The target is a phage tail terminator family protein from Lactobacillus delbrueckii, possibly a single domain of it: MMDRDTIEEIAQVLQQIFGEDTVIYAENQPNGFKEPSFYVRNTYTNADYELAGYQFIKQNFQVIYFASEENANEQLVDVSNKLLAGFQYVGQDLALGKTCTADSTERTLDLQFFLQRRYATEEDDSEKMKGLDYNGRTK

The starting binder is a nanobody: QVQLVESGGGLVRTGGSLRLSCAASGSGLRYKLMKWYRQAPGLQREWIATIGKDGWKLYASSVEGRFTGSRENEETVYLYLNNLEPEDTAVYYCEVILEDTGESYWGQGTQVTVSS

Here is the predicted structure of the unmutated complex.
Amino acid sequence: MMDRDTIEEIAQVLQQIFGEDTVIYAENQPNGFKEPSFYVRNTYTNADYELAGYQFIKQNFQVIYFASEENANEQLVDVSNKLLAGFQYVGQDLALGKTCTADSTERTLDLQFFLQRRYATEEDDSEKMKGLDYNGRTK
Amino acid sequence: QVQLVESGGGLVRTGGSLRLSCAASGSGLRYKLMKWYRQAPGLQREWIATIGKDGWKLYASSVEGRFTGSRENEETVYLYLNNLEPEDTAVYYCEVILEDTGESYWGQGTQVTVSS
Repeated sequence: MMDRDTIEEIAQVLQQIFGEDTVIYAENQPNGFKEPSFYVRNTYTNADYELAGYQFIKQNFQVIYFASEENANEQLVDVSNKLLAGFQYVGQDLALGKTCTADSTERTLDLQFFLQRRYATEEDDSEKMKGLDYNGRTK
Repeated sequence: QVQLVESGGGLVRTGGSLRLSCAASGSGLRYKLMKWYRQAPGLQREWIATIGKDGWKLYASSVEGRFTGSRENEETVYLYLNNLEPEDTAVYYCEVILEDTGESYWGQGTQVTVSS
């Protein structure tokens, strides 16, 4: 299930960069949406490692900009520049590994990034993860 | 302490439009988020939109650009429902999230019924 609280924080950052009229969609595959607009999703989440009593969780996100038809390539360049310059934090977490990819045929700009989150663990008891799934931990 | 009143629901024909409103009341309270949900009979409650304190908006893709939210002021939001279809028939709910505590409160809902 998508982490809606984090998606909402991403939307807030996008509005701060692009203004109040920015249209942003989430959840489910977009169909019939307005242009220009953004679509935001969590692509995957991994339990990354344990260190010093913490479980580290890596959450990967995708932000897709859909350009309108007029001057689409100029829009893609402009959005890419603004995202790279201004998309630094999601809430209090640094947006890591940012890459922007433009596709002039689809008229999209695709930003991918991840957040690193940590949770305290208890070695003798079953691990509890507050508000986030974890995967694949044996034992 | 927080009372939420949704209004604006009613019976409308396919293709019609409605404006829902949600008004929160509570002296001295600040609202971080105001959210819209709906629940059709026999289904789980579905998130539709989030409207932030500064007016930023996030929509579920499932409403396909037919719904628009706006924030009139700190305590009042609207949801404009356009091009309604029978599948949009549901009770529409508002949720507020308090800025200081993170606590959430729900209204009683407003019924939207879309006829063929």

The site combines a helical face of the target (R4, D5, E8, A11, Q12, Q15), a strand (I24, Y25, A26) and the loop after it. Binder K35 forms a salt bridge with target E8, and binder T50 hydrogen-bonds to the same residue. In CDR2, W56 lies against the helix, L58 sits between helix and strand, and Y59 pairs its backbone with the strand.

All structures and binding effects here are computed; nothing is measured. Numbering is sequential along each chain, with no antibody scheme. Every edit is to the binder, and each variant is compared with the parent, the best design up to that point.

In the L58I variant, predicted recognition of the target is far poorer than in the parent. Binder L58 contacts target I7, E8, A11, I24 and A26, whereas the variant has no reliable placement. Isoleucine branches closer to the backbone, which may disturb the fit in this background.

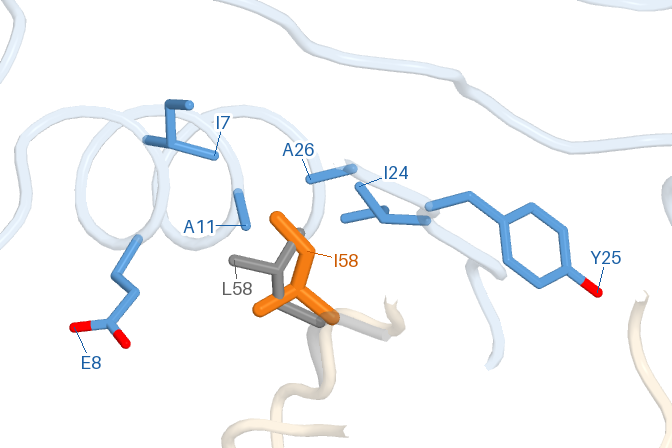
L58I beside target I7, E8, A11 and I24 to A26, with the old side chain gray, the new one orange and target residues blue. Throughout, dashed lines are the polar contacts of just the one model drawn; a bond that most other predictions lack is treated as absent in the text.

If T50N+Y59M is introduced, binding is expected to weaken sharply. These CDR2 edits replace a hydrogen-bond partner of target E8 and the ring resting on target Y25. No dependable pose emerges, and the two effects cannot be separated.

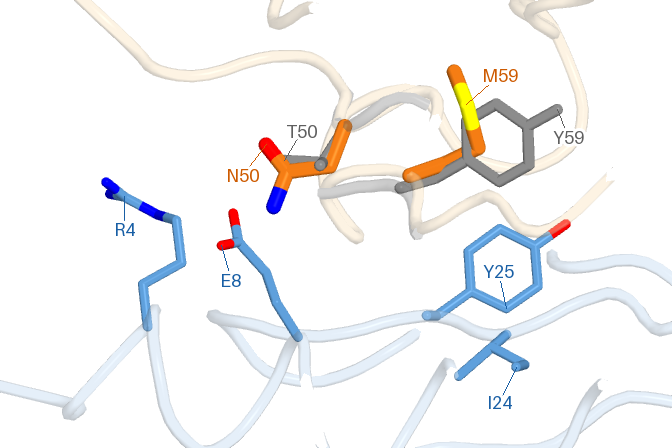
T50N+Y59M laid onto the parent's pose, near target R4, E8, I24 and Y25.

As far as predicted binding goes, D54H+L58V is strongly detrimental. Binder D54, in CDR2, only grazes target Q15 and E20, while valine shortens the side chain between helix and strand. The complex is too uncertain to show which matters.

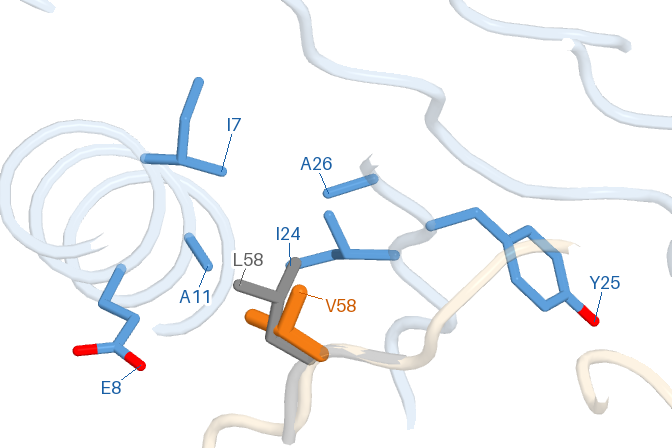
L58V laid onto the parent's pose, near target I7, E8, A11 and I24 to A26.

Honestly, the D54Y mutant looks like a big step backward in the predictions, with no settled binding mode. The aspartate's faint contacts do not explain this. It might support the CDR2 turn in a way a bulky ring cannot.

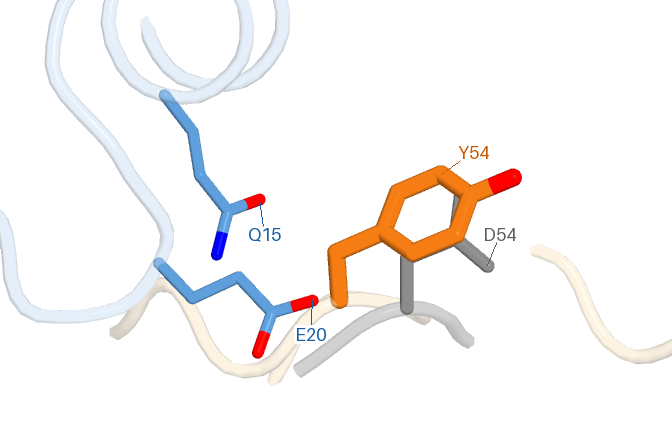
D54Y beside target Q15 and E20.

Versus the parent, W56F+L58F is predicted to bind much worse. It shrinks the ring covering target E8, A11, Q12 and Q15 and puts a rigid ring in the neighbouring leucine's place. Either could spoil the fit, but the model offers no trustworthy pose.

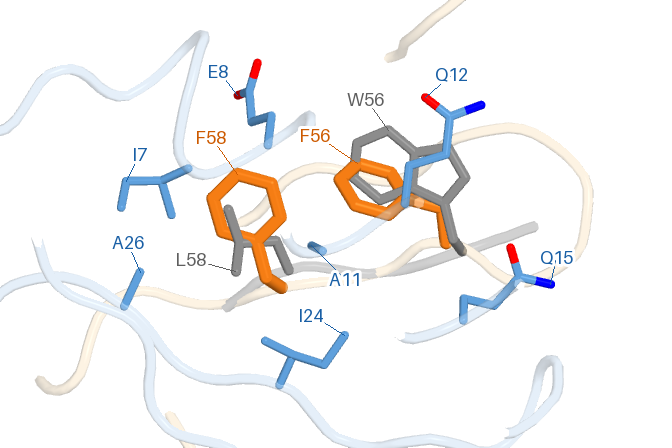
W56F+L58F laid onto the parent's pose, near target I7, E8, A11, Q12, Q15, I24 and A26.

The binder with K35R+L58I is predicted to outbind the parent, and becomes the new parent. In CDR1, where lysine bridged only target E8, arginine bridges both D5 and E8 and touches R4. Binder I58 keeps the leucine's contacts except E8, and W56 loses target A11. Since L58I alone fares badly, K35R makes the difference, probably because its broad charged group spans both acids.

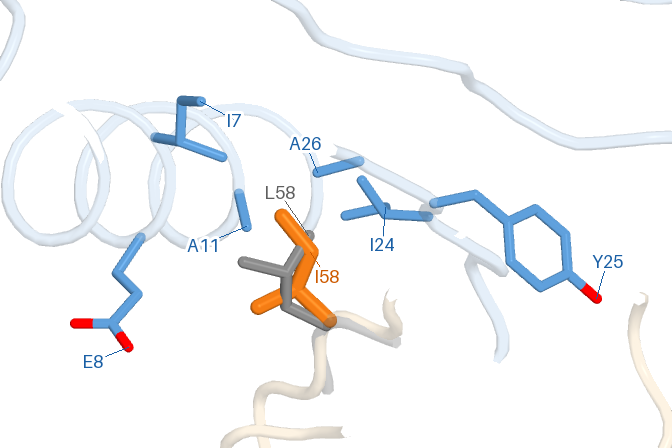
L58I beside target I7, E8, A11 and I24 to A26.

In the Y59N variant, modelled recognition is far poorer than in the parent, and the placement is unreliable. Asparagine could in principle keep the backbone hydrogen bonds to target I24 and A26, so the missing ring against Y25 is a plausible cause.

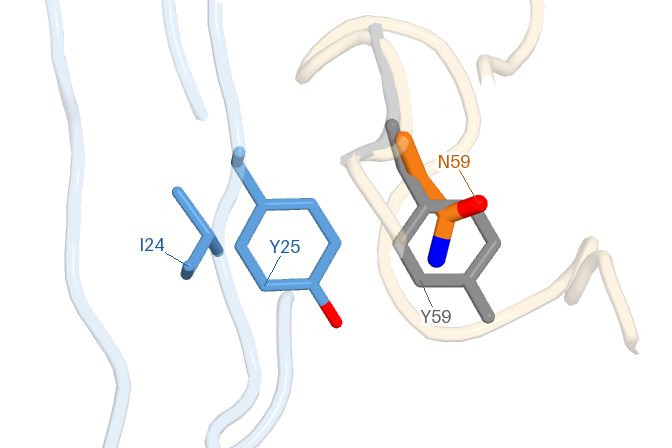
Y59N laid onto the parent's pose, near target I24 and Y25.

If L33K is introduced, binding is expected to improve, and the edit is carried forward. This CDR1 leucine only brushes target E8; lysine lies along it and forms salt bridges with D5 and E8. A second positive charge appears to suit the acidic patch, even though binder R35 now sits close to the like charge of target R4.

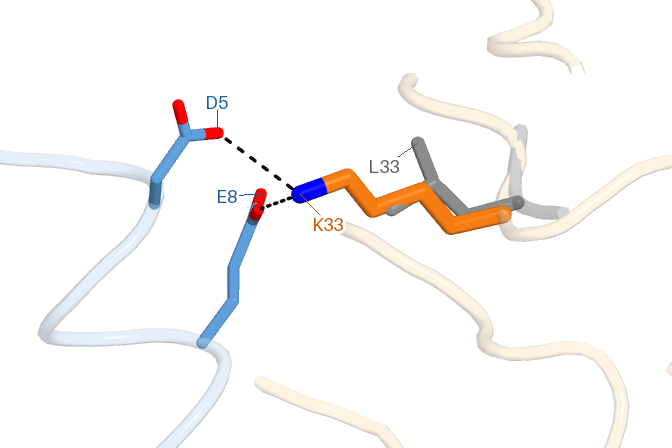
L33K beside target D5 and E8.

For predicted binding, M34K+R35K is highly detrimental. Binder K35 makes neither of arginine's salt bridges yet stays near target R4, and binder T50 loses its hold on target E8. Binder position 34 has no lasting target contact before or after. It usually faces a nanobody's core, so a charge there may add to the damage.

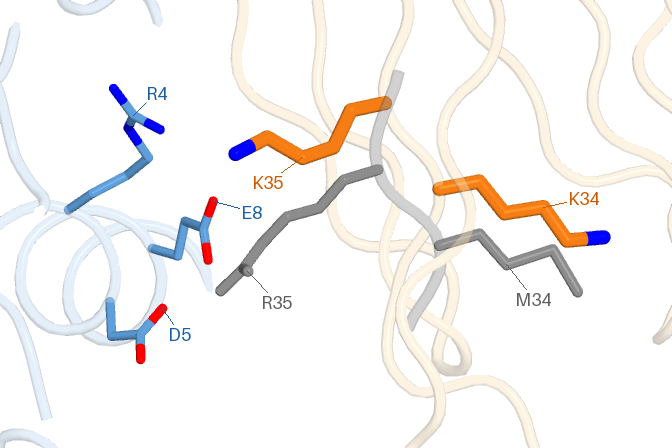
M34K+R35K near target R4, D5 and E8.

The W56T mutant looks like a step backward in the predictions. Threonine gives up tryptophan's packing against target E8 and Q15, though it touches A11 and adds a hydrogen bond to Q15. Binder D54 gains a hydrogen bond to target Q12, while I58 loses contact with target Y25. The polar gains apparently cannot offset the reduced coverage of the helix.

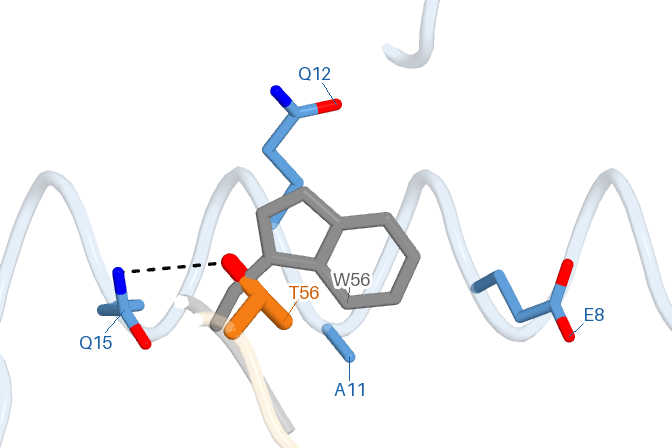
W56T beside target E8, A11, Q12 and Q15.

Versus the parent, R35K+Y59L is computed to bind far worse. It removes both the arginine bridging target D5 and E8 and the ring on target Y25. With no credible pose, the loss cannot be divided between them.

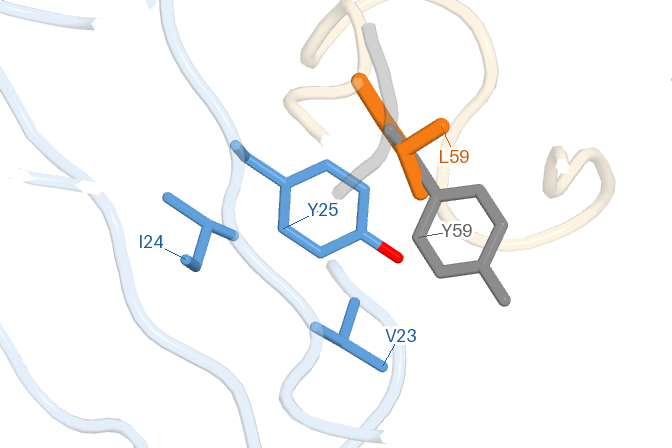
Y59L beside target V23, I24 and Y25.

The binder with K33S+W56Y is predicted to underperform the parent by a wide margin. Serine loses the salt bridges to target D5 and E8, whereas tyrosine keeps tryptophan's contacts and adds target A11. The missing charge is the likelier cause, though the edits are not tested apart.

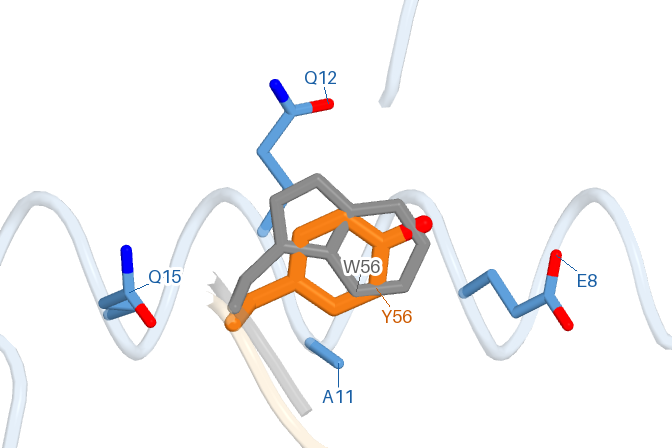
W56Y beside target E8, A11, Q12 and Q15.

In the G52L+W56T variant, predicted recognition is improved over the parent, and both edits are kept. Binder G52, in CDR2, has no steady contact, but leucine reaches target E8 and Q12. Binder T56 rests against target A11, Q12 and Q15 and hydrogen-bonds to Q15, while D54 packs against and hydrogen-bonds to target Q12. W56T alone is unfavourable, so G52L turns the result, perhaps by covering the part of the helix that tryptophan vacates.

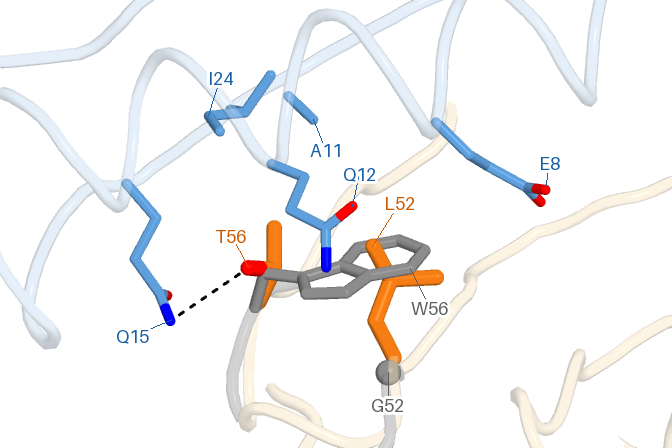
G52L+W56T near target E8, A11, Q12, Q15 and I24.

If R35H+Y59T is introduced, binding is expected to weaken greatly. Histidine, shorter and mostly uncharged, loses the salt bridges and hardly reaches target E8. Binder T50 also loses its hydrogen bond to E8, and D54 loosens from the helix. Binder T59 retains the strand pairing and the contact with target Y25, which points toward R35H without isolating it.

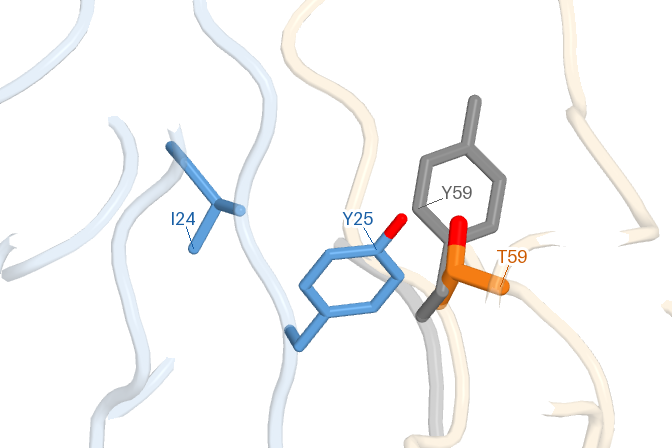
Y59T beside target I24 and Y25.

As far as modelled binding goes, T50V+Y59R is severely detrimental. Valine has threonine's shape but no hydroxyl to offer target E8, and arginine puts a flexible, charged chain in place of the ring on target Y25. The pose is too uncertain to tell their effects apart.

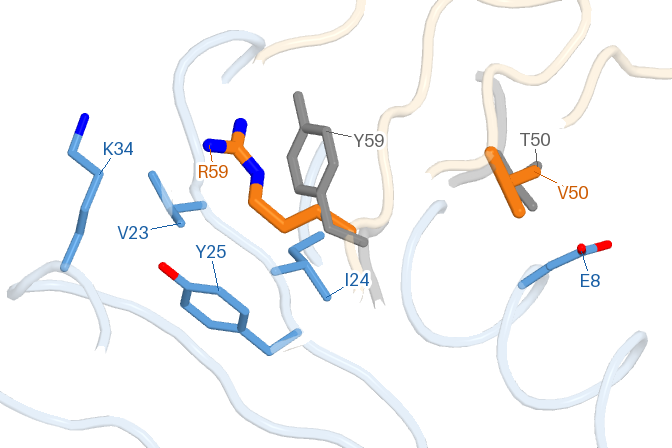
T50V+Y59R near target E8, V23, I24, Y25 and K34.

Honestly, the L52Y mutant looks like a large step backward in the predictions. Tyrosine keeps leucine's contacts with target E8 and Q12 and adds a hydrogen bond to Q12, while binder D54 stops packing against Q12. The ring may crowd its neighbour, but the contacts do not account for so large a drop.

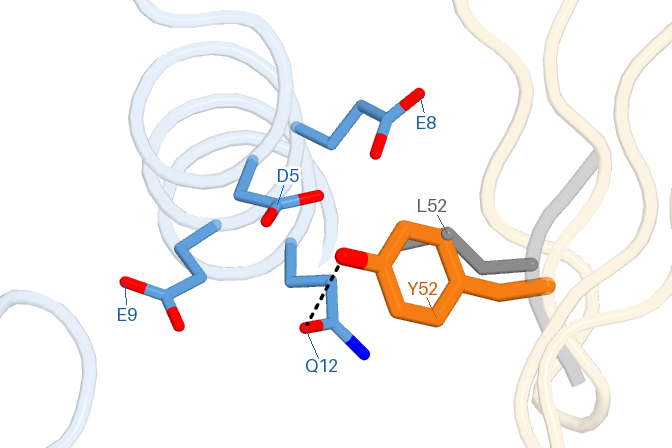
L52Y beside target D5, E8, E9 and Q12.

The best design overall carries L33K+K35R+G52L+W56T+L58I. It is predicted to bind far better than the starting nanobody, with a confidently modelled interface.

Its sequence is: QVQLVESGGGLVRTGGSLRLSCAASGSGLRYKKMRWYRQAPGLQREWIATILKDGTKIYASSVEGRFTGSRENEETVYLYLNNLEPEDTAVYYCEVILEDTGESYWGQGTQVTVSS

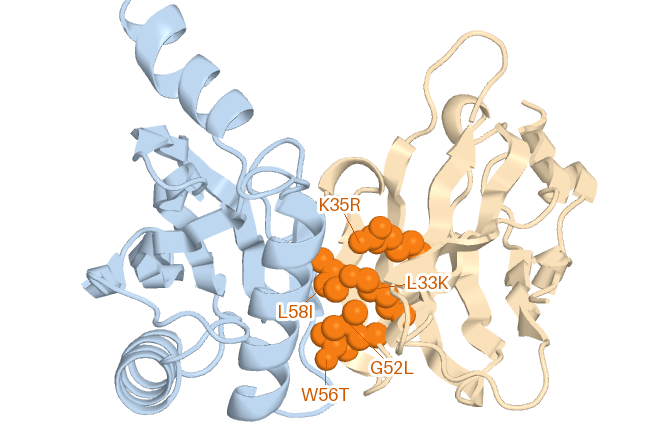
The whole final complex, with the target pale blue, the binder pale orange and side chains that differ from the start as orange spheres.

The predictions favour long, positively charged side chains facing target D5 and E8: lysine at binder position 33 and arginine at 35, with T50 offering a hydroxyl to E8. Arginine's closeness to target R4 seems tolerable. Further along the helix, they favour leucine at binder position 52 together with threonine at 56, and D54 hydrogen-bonding to target Q12.

Between helix and strand, binder position 58 suits an aliphatic side chain, with isoleucine succeeding only alongside R35. Binder Y59 and S61 pair their backbones with the target strand, and every variant replacing Y59 is predicted to be far worse, although only Y59N tests that position alone. Framework W47, never varied, rests against target R4, A26 and E27.

The modelled results argue against tyrosine at binder position 52 or 54, against shrinking W56 without support from position 52, and against giving up K33 or R35. An extra hydrogen bond does not guarantee a predicted gain, and an edit that fails alone can still belong in a better combination.